# Side-chain swaps in a nanobody against phosphoenolpyruvate–glycerone phosphotransferase

The target was phosphoenolpyruvate–glycerone phosphotransferase.

Target sequence: MVGIVVVSHSQKLAEGVVELASLMAPETPMKAAGGMDDGGFGTSFEKITEAIDEVYSDDGVAIFMDLGSAVMTTEMVLESMEDRKVKMVDCPVTEGAIAAAVVAAGGASLEEVVQVAQASKEQAKF

Starting nanobody, numbered sequentially like the target: EVQLVESGGGLVQPGGSLRLSCAASGSIIGVILKAWYRQAPGKGRELVAGIMSGGLPLYADSVKGRFTISRDNAKNTLYLQMNSLRPEDTAVYYCAFLALSEGSSKFEAYWGQGTLVTVSS

Here is the predicted structure of the unmutated complex.
């Protein structure tokens, strides 16, 4: 099953996204990777790496971010994992992660998970 | 109180079609996702299809191209059109909303009681 990682400068924000997605897709492997190792705001190479490892399988991992400022740290992590199926997804973090978790539970491949989650960029809130 | 009531289940032959409906009532002030799940005898509950609040449809691989999820927001109703039905589609089908109800402090998953679909010759 495709795993989901939510990256944020805030652990609480990342955990909130995972919590919402888990209400409808409790079987989908998901991990929040927010904040610094010491609990401060920021991103942590080590937390992102550990989160990917915890949810990884041959089906791969999709990564979601709240802000574009997390992209650089996440790209560094992915460079250390070139032999793994790991994809960053550019989408609204909450809508994208929920859609991804639900279709992953439905047996979607990593490519399909990424496609569906990216489509959430086109969905208006009102 | 939020209540979901499914209808439209029944007995159908392989290759047949059914349309399920889910009527929602109660004070819902926010919806993230509306979905259909199913549970076959001796198995866990699994996703069939969902629709995000913005209209993005989601499908399990096993039903892609055969099932179509849709909604009528004015009637507060969710639909599942099931075509080319197979014996393995036999299950109790559940409607579920990830929603915030009036007076609640958190989002919850609300579930209907289910409607039985039997696909058999």
């Amino acid at each position: 099953m495709v795993g989901i990682v939510v990256v944020s400068h805030s652990q609480k924000l990342a955990e909130g996204v995972v919590e919402l997605a888990s209400l409808m897709a409790p079987e989908t492997p998901m991990k929040a990777a927010g904040g610094m190792d010491d609990g401060g705001f920021g991103t942590s190479f080590e937390k992102i790496t550990e989160a990917i490892d915890e949810v990884y399988s041959d089906d791969g991992v999709a990564i979601f971010m709240d802000l574009g400022s997390a992209v650089m740290t996440t790209e560094m992590v992915l460079e250390s994992m070139e032999d793994r199926k790991v994809k960053m997804v550019d989408c609204p973090v909450t809508e994208g992660a929920i859609a991804a978790a639900v279709v992953a539970a439905g047996g979607a491949s990593l490519e399909e998970v990424v496609q569906v989650a990216q489509a959430s960029k086109e969905q208006a809130k009102f | 109180e939020v209540q979901l009531v499914e209808s439209g289940g029944g007995l159908v032959q392989p290759g047949g079609s059914l349309r399920l409906s889910c009527a929602a009532s109660g004070s819902i002030i926010g919806v993230i996702l509306k979905a259909w799940y199913r549970q076959a005898p001796g198995k866990g509950r699994e996703l069939v299809a969902g629709i995000m609040s913005g209209g993005l449809p989601l499908y399990a691989d096993s039903v892609k191209g055969r099932f179509t999820i849709s909604r009528d927001n004015a009637k507060n109703t969710l639909y599942l059109q099931m075509n080319s039905l197979r014996p393995e589609d036999t299950a109790v089908y559940y409607c579920a909303f990830l929603a915030l109800s009036e007076g609640s402090s958190k989002f919850e998953a609300y579930w209907g009681q289910g409607t039985l679909v039997t696909v058999s010759s």

All structures and outcomes below were predicted by computer, and none was checked by experiment.

## 1. L58→F

The binder's framework residue L58 rested against target helix residues A99, V102 and V103. With phenylalanine there, the mutant was predicted to bind far worse than the start, which remained the working design. No reliable complex emerged, suggesting that the ring did not fit leucine's space in this binding orientation.

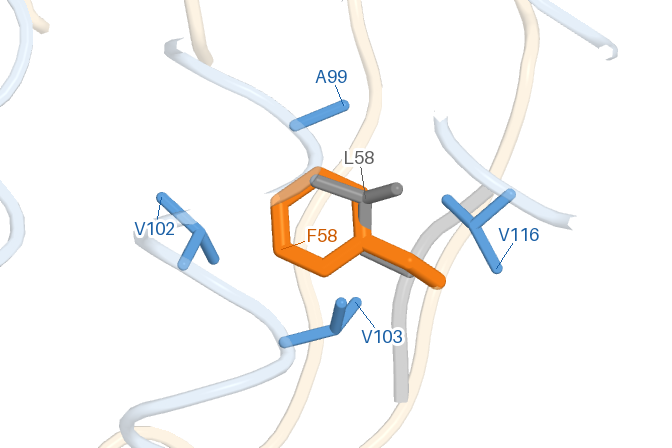
L58→F laid onto the earlier pose, with the old side chain gray, the new one orange and target A99, V102, V103 and V116 blue. Throughout, dashed lines are the polar contacts of just the one model drawn; some don't hold up in repeat predictions, and the text doesn't count them.

## 2. A35→G/G54→S/L98→P

In the binder, A35 grazed target M24, G54 grazed target Q123 and A124, and L98 in CDR3 pressed against target L23 and M24. The predicted outcome, relative to the working design, was a large loss. The binder could not be placed with confidence. Proline may have distorted CDR3 and removed hydrophobic contact, but the swaps were not tested separately.

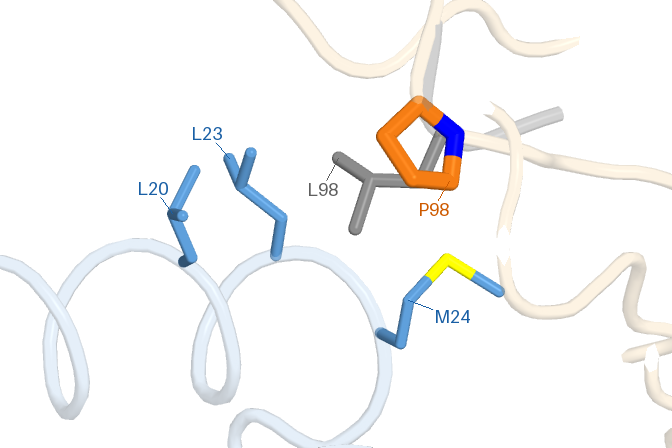
L98→P beside target L20, L23 and M24.

## 3. L56→M

L56 in CDR2 lay against target A119, S120 and Q123, its backbone hydrogen-bonding to the last. By the model's reckoning, the mutant bound about as well as the working design, which was retained. Methionine kept the packing, although binder positions 55 and 56 both lost their bonds to target Q123. A flexible hydrophobic chain seemed an adequate substitute.

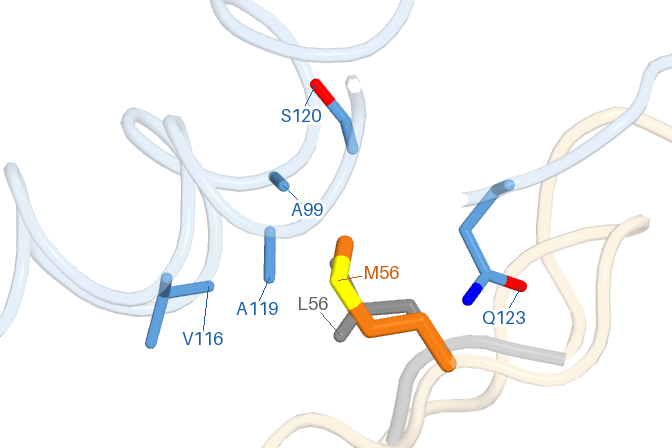
L56→M beside target A119, S120 and Q123.

## 4. L56→T

Threonine replaced the same leucine beside target A119, S120 and Q123. Predicted affinity stood far below that of the working design. There was no dependable pose, perhaps because a short, polar, β-branched side chain could not cover the surface that leucine had.

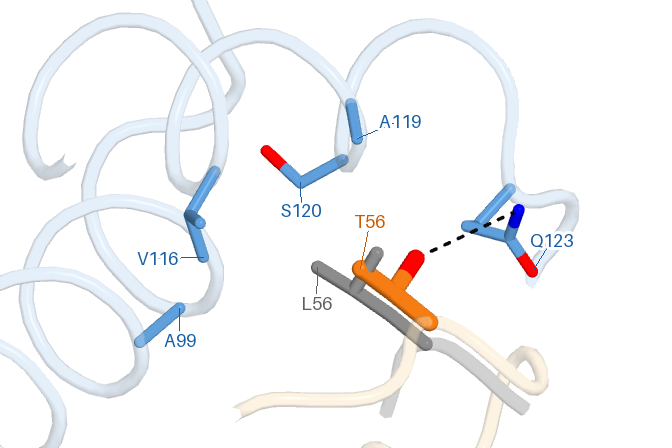
L56→T near target A119, S120 and Q123.

## 5. A109→V

A109 in CDR3 only brushed target L23 and M24. The valine mutant was predicted to bind better and became the working design. V109 packed against both residues, its extra methyl groups probably closing a gap beside this hydrophobic stretch of helix.

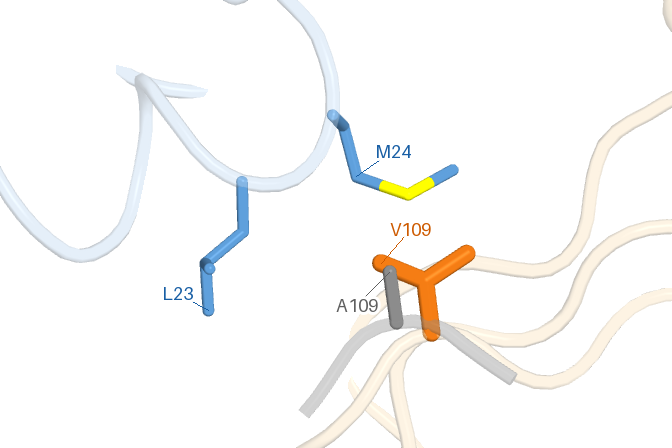
A109→V beside target L23 and M24.

## 6. L58→W

Tryptophan replaced the framework leucine that contacted target A99, V102 and V103. Against the working design, the computed outcome was a heavy loss. No convincing complex formed. As with phenylalanine, the ring was probably too bulky for the way this version of the binder sat.

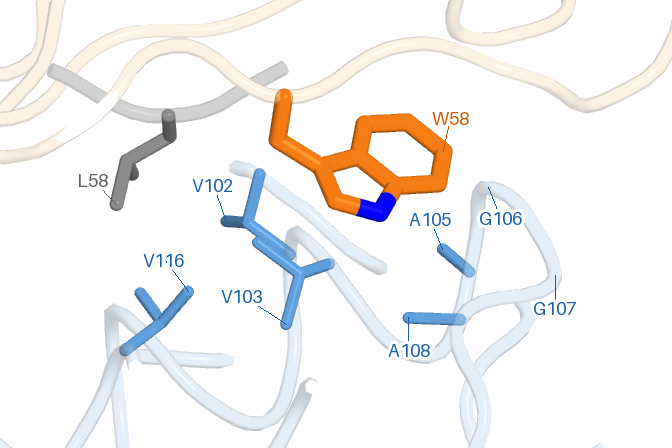
L58→W among target V102, V103, G106, A108 and V116.

## 7. G30→S

G30 in CDR1 had no consistent contact with the target. The model rated the mutant about as good a binder as the working design, and the swap was dropped. Serine made no lasting contact either, which likely explained the indifference.

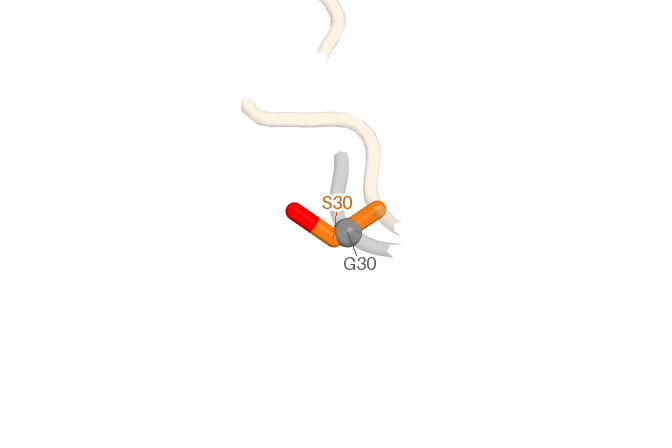
G30→S, with no target residue near enough to draw.

## 8. G55→R/L56→F/L98→G

Binder G55 and L56 made backbone hydrogen bonds to target Q123, with L56 also covering target A119 and S120. Binder L98 met target L23 and M24. Modelled affinity fell far below that of the working design. With no trustworthy pose, the cause was unclear: losing the CDR3 leucine and crowding CDR2 were both plausible.

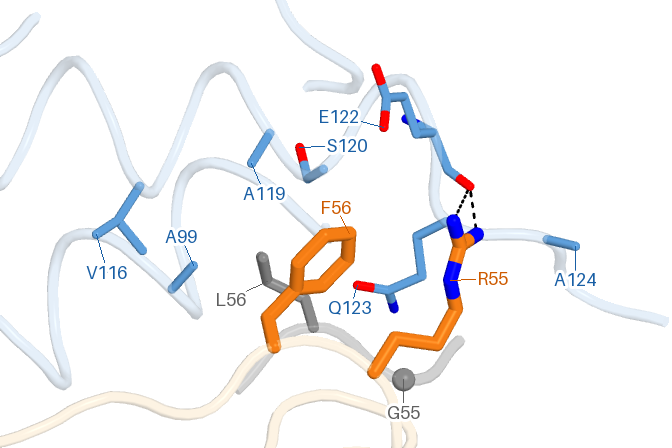
G55→R/L56→F near target A119, S120, E122 and Q123.

## 9. L56→I

Binder L56, against target A119, S120 and Q123, was swapped for its isomer. This mutant was expected to bind worse than the working design. Isoleucine kept those neighbours but lost the backbone hydrogen bond. Methionine had lost that bond without penalty, so β-branching, shared with threonine, was the likelier problem.

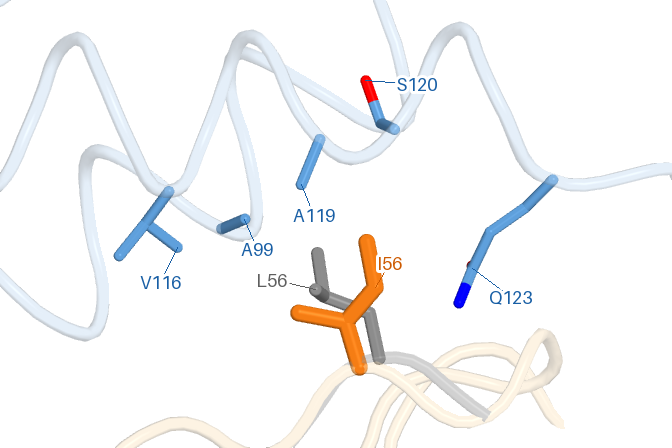
L56→I beside target A119, S120 and Q123.

## 10. M52→W

M52 in CDR2 leaned on target helix residues E95 and I98. The predicted result was a large loss against the working design. The model found no secure placement, possibly because a rigid indole could not follow the helix surface as methionine had.

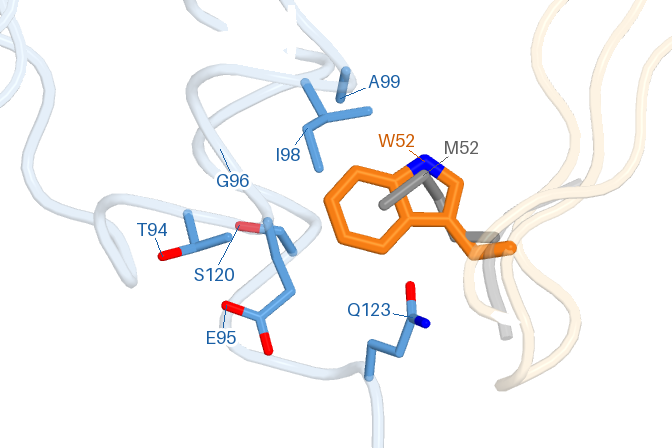
M52→W near target E95, I98 and A99.

## 11. G55→E/L58→W/V109→A

Binder G55 hydrogen-bonded to target Q123, L58 contacted target A99, V102 and V103, and V109 contacted target L23 and M24. By the model's reckoning, the mutant was a far stronger binder than the working design, and it took over that role.

The pose shifted. W58 lay against target V103, G106, A108 and V116, E55 only skimmed target Q123, and A109 met target M24. Binder L33 and M52 gained target V102 while leaving M24 and I98, respectively. Binder L47 gained target G106, and Y37 lost its hydrogen bond to target M24.

The shift apparently gave the indole a broad nonpolar seat. Because L58→W alone had fared badly, its fit seemed to depend on one or both accompanying swaps.

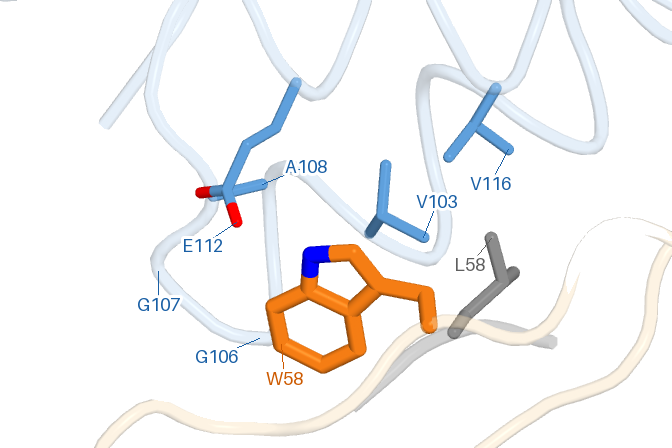
L58→W, with the old binder laid onto the new pose, beside target V103, G106, A108 and V116.

## 12. A109→M

Binder A109 now sat against target M24. After the swap, computed affinity stood far below that of the working design. No credible pose remained. Valine had helped in the earlier orientation, but methionine was probably too long for the space in this one.

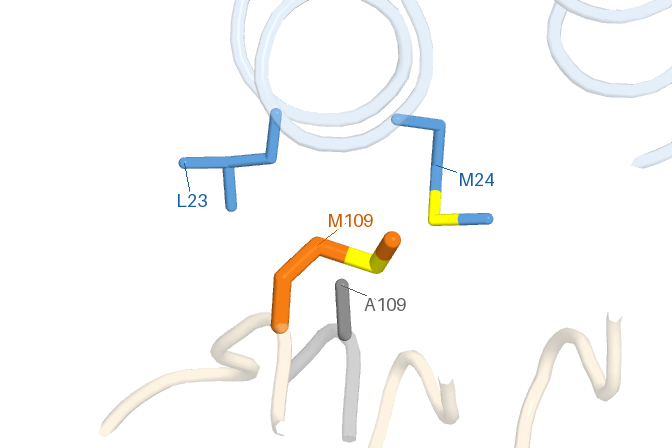
A109→M beside target L23 and M24.

## 13. E55→G/W58→L/S105→T

Binder E55 skimmed target Q123, W58 covered target V103, G106, A108 and V116, and S105 in CDR3 had no stable contact. The mutant was predicted to bind far worse than the working design.

The pose moved back: L58 returned to target A99, V102 and V103, and binder G55 and Y37 recovered their hydrogen bonds. T105 stayed unengaged, so the loss probably came from undoing the E55/W58 pair.

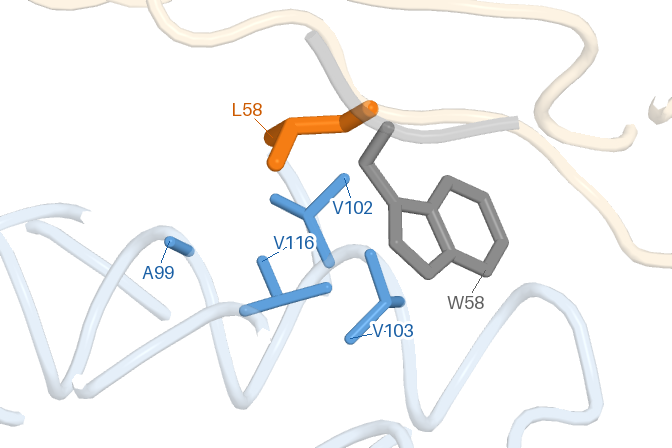
W58→L, with the old binder laid onto the new pose, beside target A99, V102, V103 and V116.

## 14. G54→A

G54 in CDR2 lightly touched target A119, S120 and Q123. The predicted outcome was a wash, leaving the working design unchanged. A54 packed against target E122 and made a backbone hydrogen bond to target Q123. Elsewhere the binder gained contacts with target M24 and S120 but lost others with E95, A99 and Q115, so the changes may have cancelled.

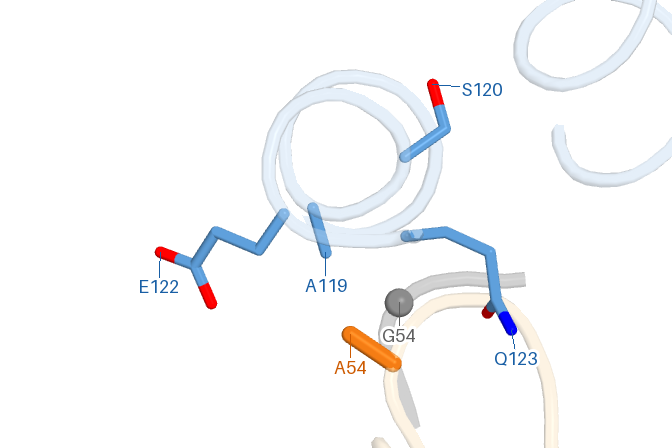
G54→A beside target A119, S120, E122 and Q123.

## 15. S53→A/G54→L/F107→Y

Binder S53 contacted target E95, G54 grazed target A119, S120 and Q123, and F107 in CDR3 covered target L20 and L23. The model judged the mutant a far weaker binder than the working design. Its placement was uncertain. Leucine may have crowded CDR2, or tyrosine's hydroxyl may have suited the nonpolar patch poorly, but no single swap could be blamed.

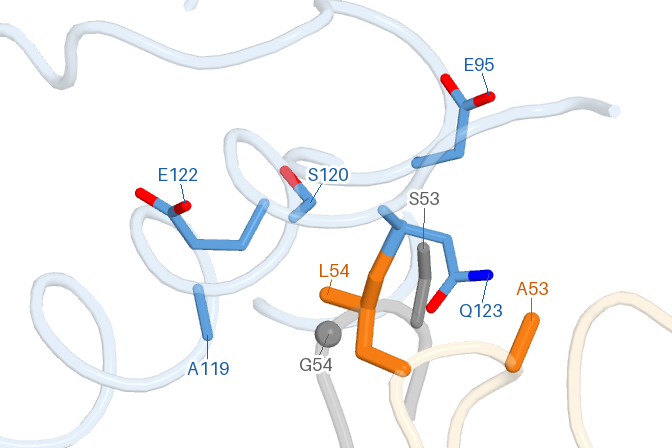
S53→A/G54→L near target E95, A119, S120, E122 and Q123.

## 16. V31→I/G54→N/E108→Q

V31 in CDR1 and E108 in CDR3 lacked stable contacts, while binder G54 grazed target A119, S120 and Q123. Predicted affinity rose above that of the working design, and all three swaps were carried forward.

N54 packed against target A119 and E122, with a backbone hydrogen bond to target Q123. Q108 brushed target L23, and I31 remained unengaged. Binder S53 moved from target E95 to A119 and S120, while target M24 gained binder L33 and lost W111. Alanine at position 54 had made similar contacts without benefit, so contacts alone did not explain the gain.

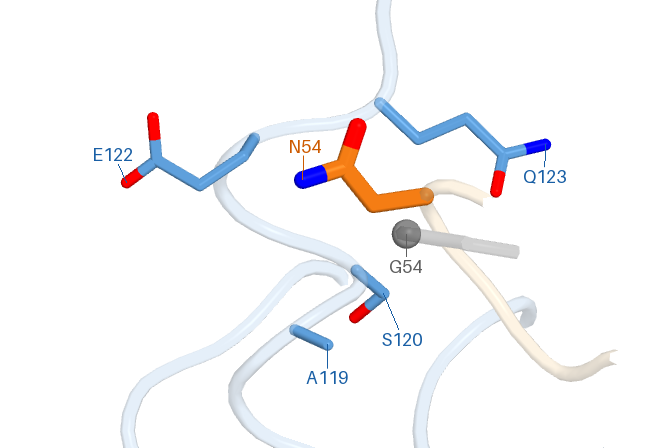
G54→N beside target A119, S120, E122 and Q123.

## 17. L33→Y/A35→G/S53→V

In CDR1, L33 bridged target M24 and V102, and A35 had no regular partner. Binder S53 lay against target A119 and S120. The computed outcome was a large loss relative to the working design. No reliable complex emerged. Larger residues may have crowded two snug sites, or glycine may have loosened the fold.

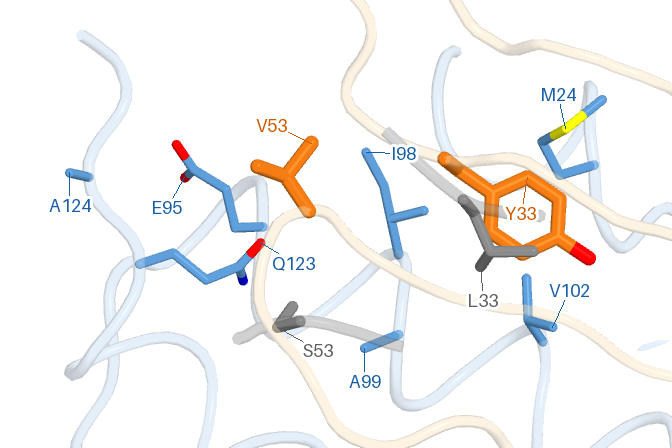
L33→Y/S53→V near target M24, I98, V102 and Q123.

## 18. M52→V

Binder M52 now reached target V102, V103 and V116. By the model's reckoning, the mutant bound far more weakly than the working design. It had no well-defined pose. Valine was probably too short and tryptophan, earlier, too bulky, suggesting that shape mattered beyond hydrophobicity.

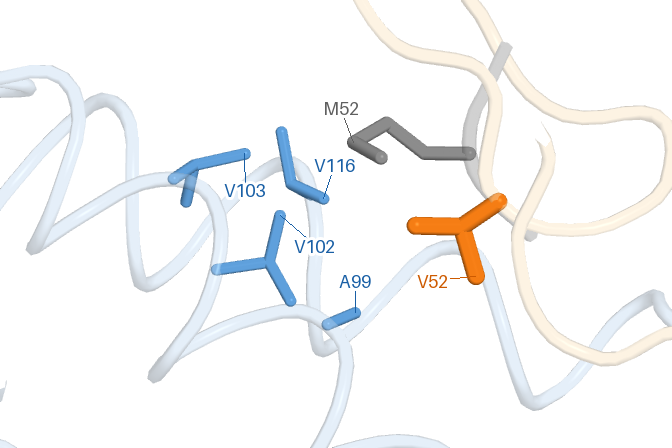
M52→V beside target A99, V102, V103 and V116.

## The final design and its lessons

Mutant 16 was the best overall, with far better predicted binding than the start and a confidently modelled interface. It carried V31→I/G54→N/G55→E/L58→W/E108→Q.

Final sequence: EVQLVESGGGLVQPGGSLRLSCAASGSIIGIILKAWYRQAPGKGRELVAGIMSNELPWYADSVKGRFTISRDNAKNTLYLQMNSLRPEDTAVYYCAFLALSEGSSKFQAYWGQGTLVTVSS

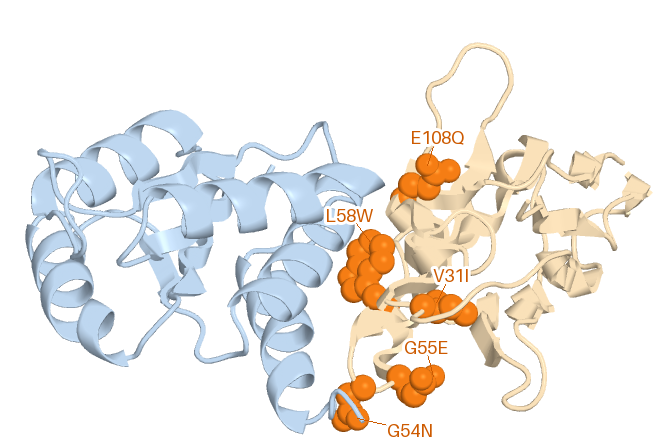
The final complex, with the target pale blue, the binder pale orange and side chains that differ from the start as orange spheres.

The predictions favored a largely hydrophobic binder face fitted to the target's helices. At its centre were flexible M52 and aromatic W58 over target V103 and V116, with tryptophan favored only alongside E55 and a small A109. Nonpolar L33, L98 and F107 on the binder covered the target patch around L20, L23 and M24. Near target A119, the preferred CDR2 had a small S53, an N54 bonding through its backbone, and leucine at 56, where methionine was tolerated in the earlier pose. Framework K64 supplied a salt bridge to target E112.

The predictions disfavored β-branching at binder position 56, valine or tryptophan at 52, methionine at 109, an aromatic swap at 58 on its own, and combinations that removed L98. Overall, they appeared to reward well-fitted packing more than additional hydrogen bonds.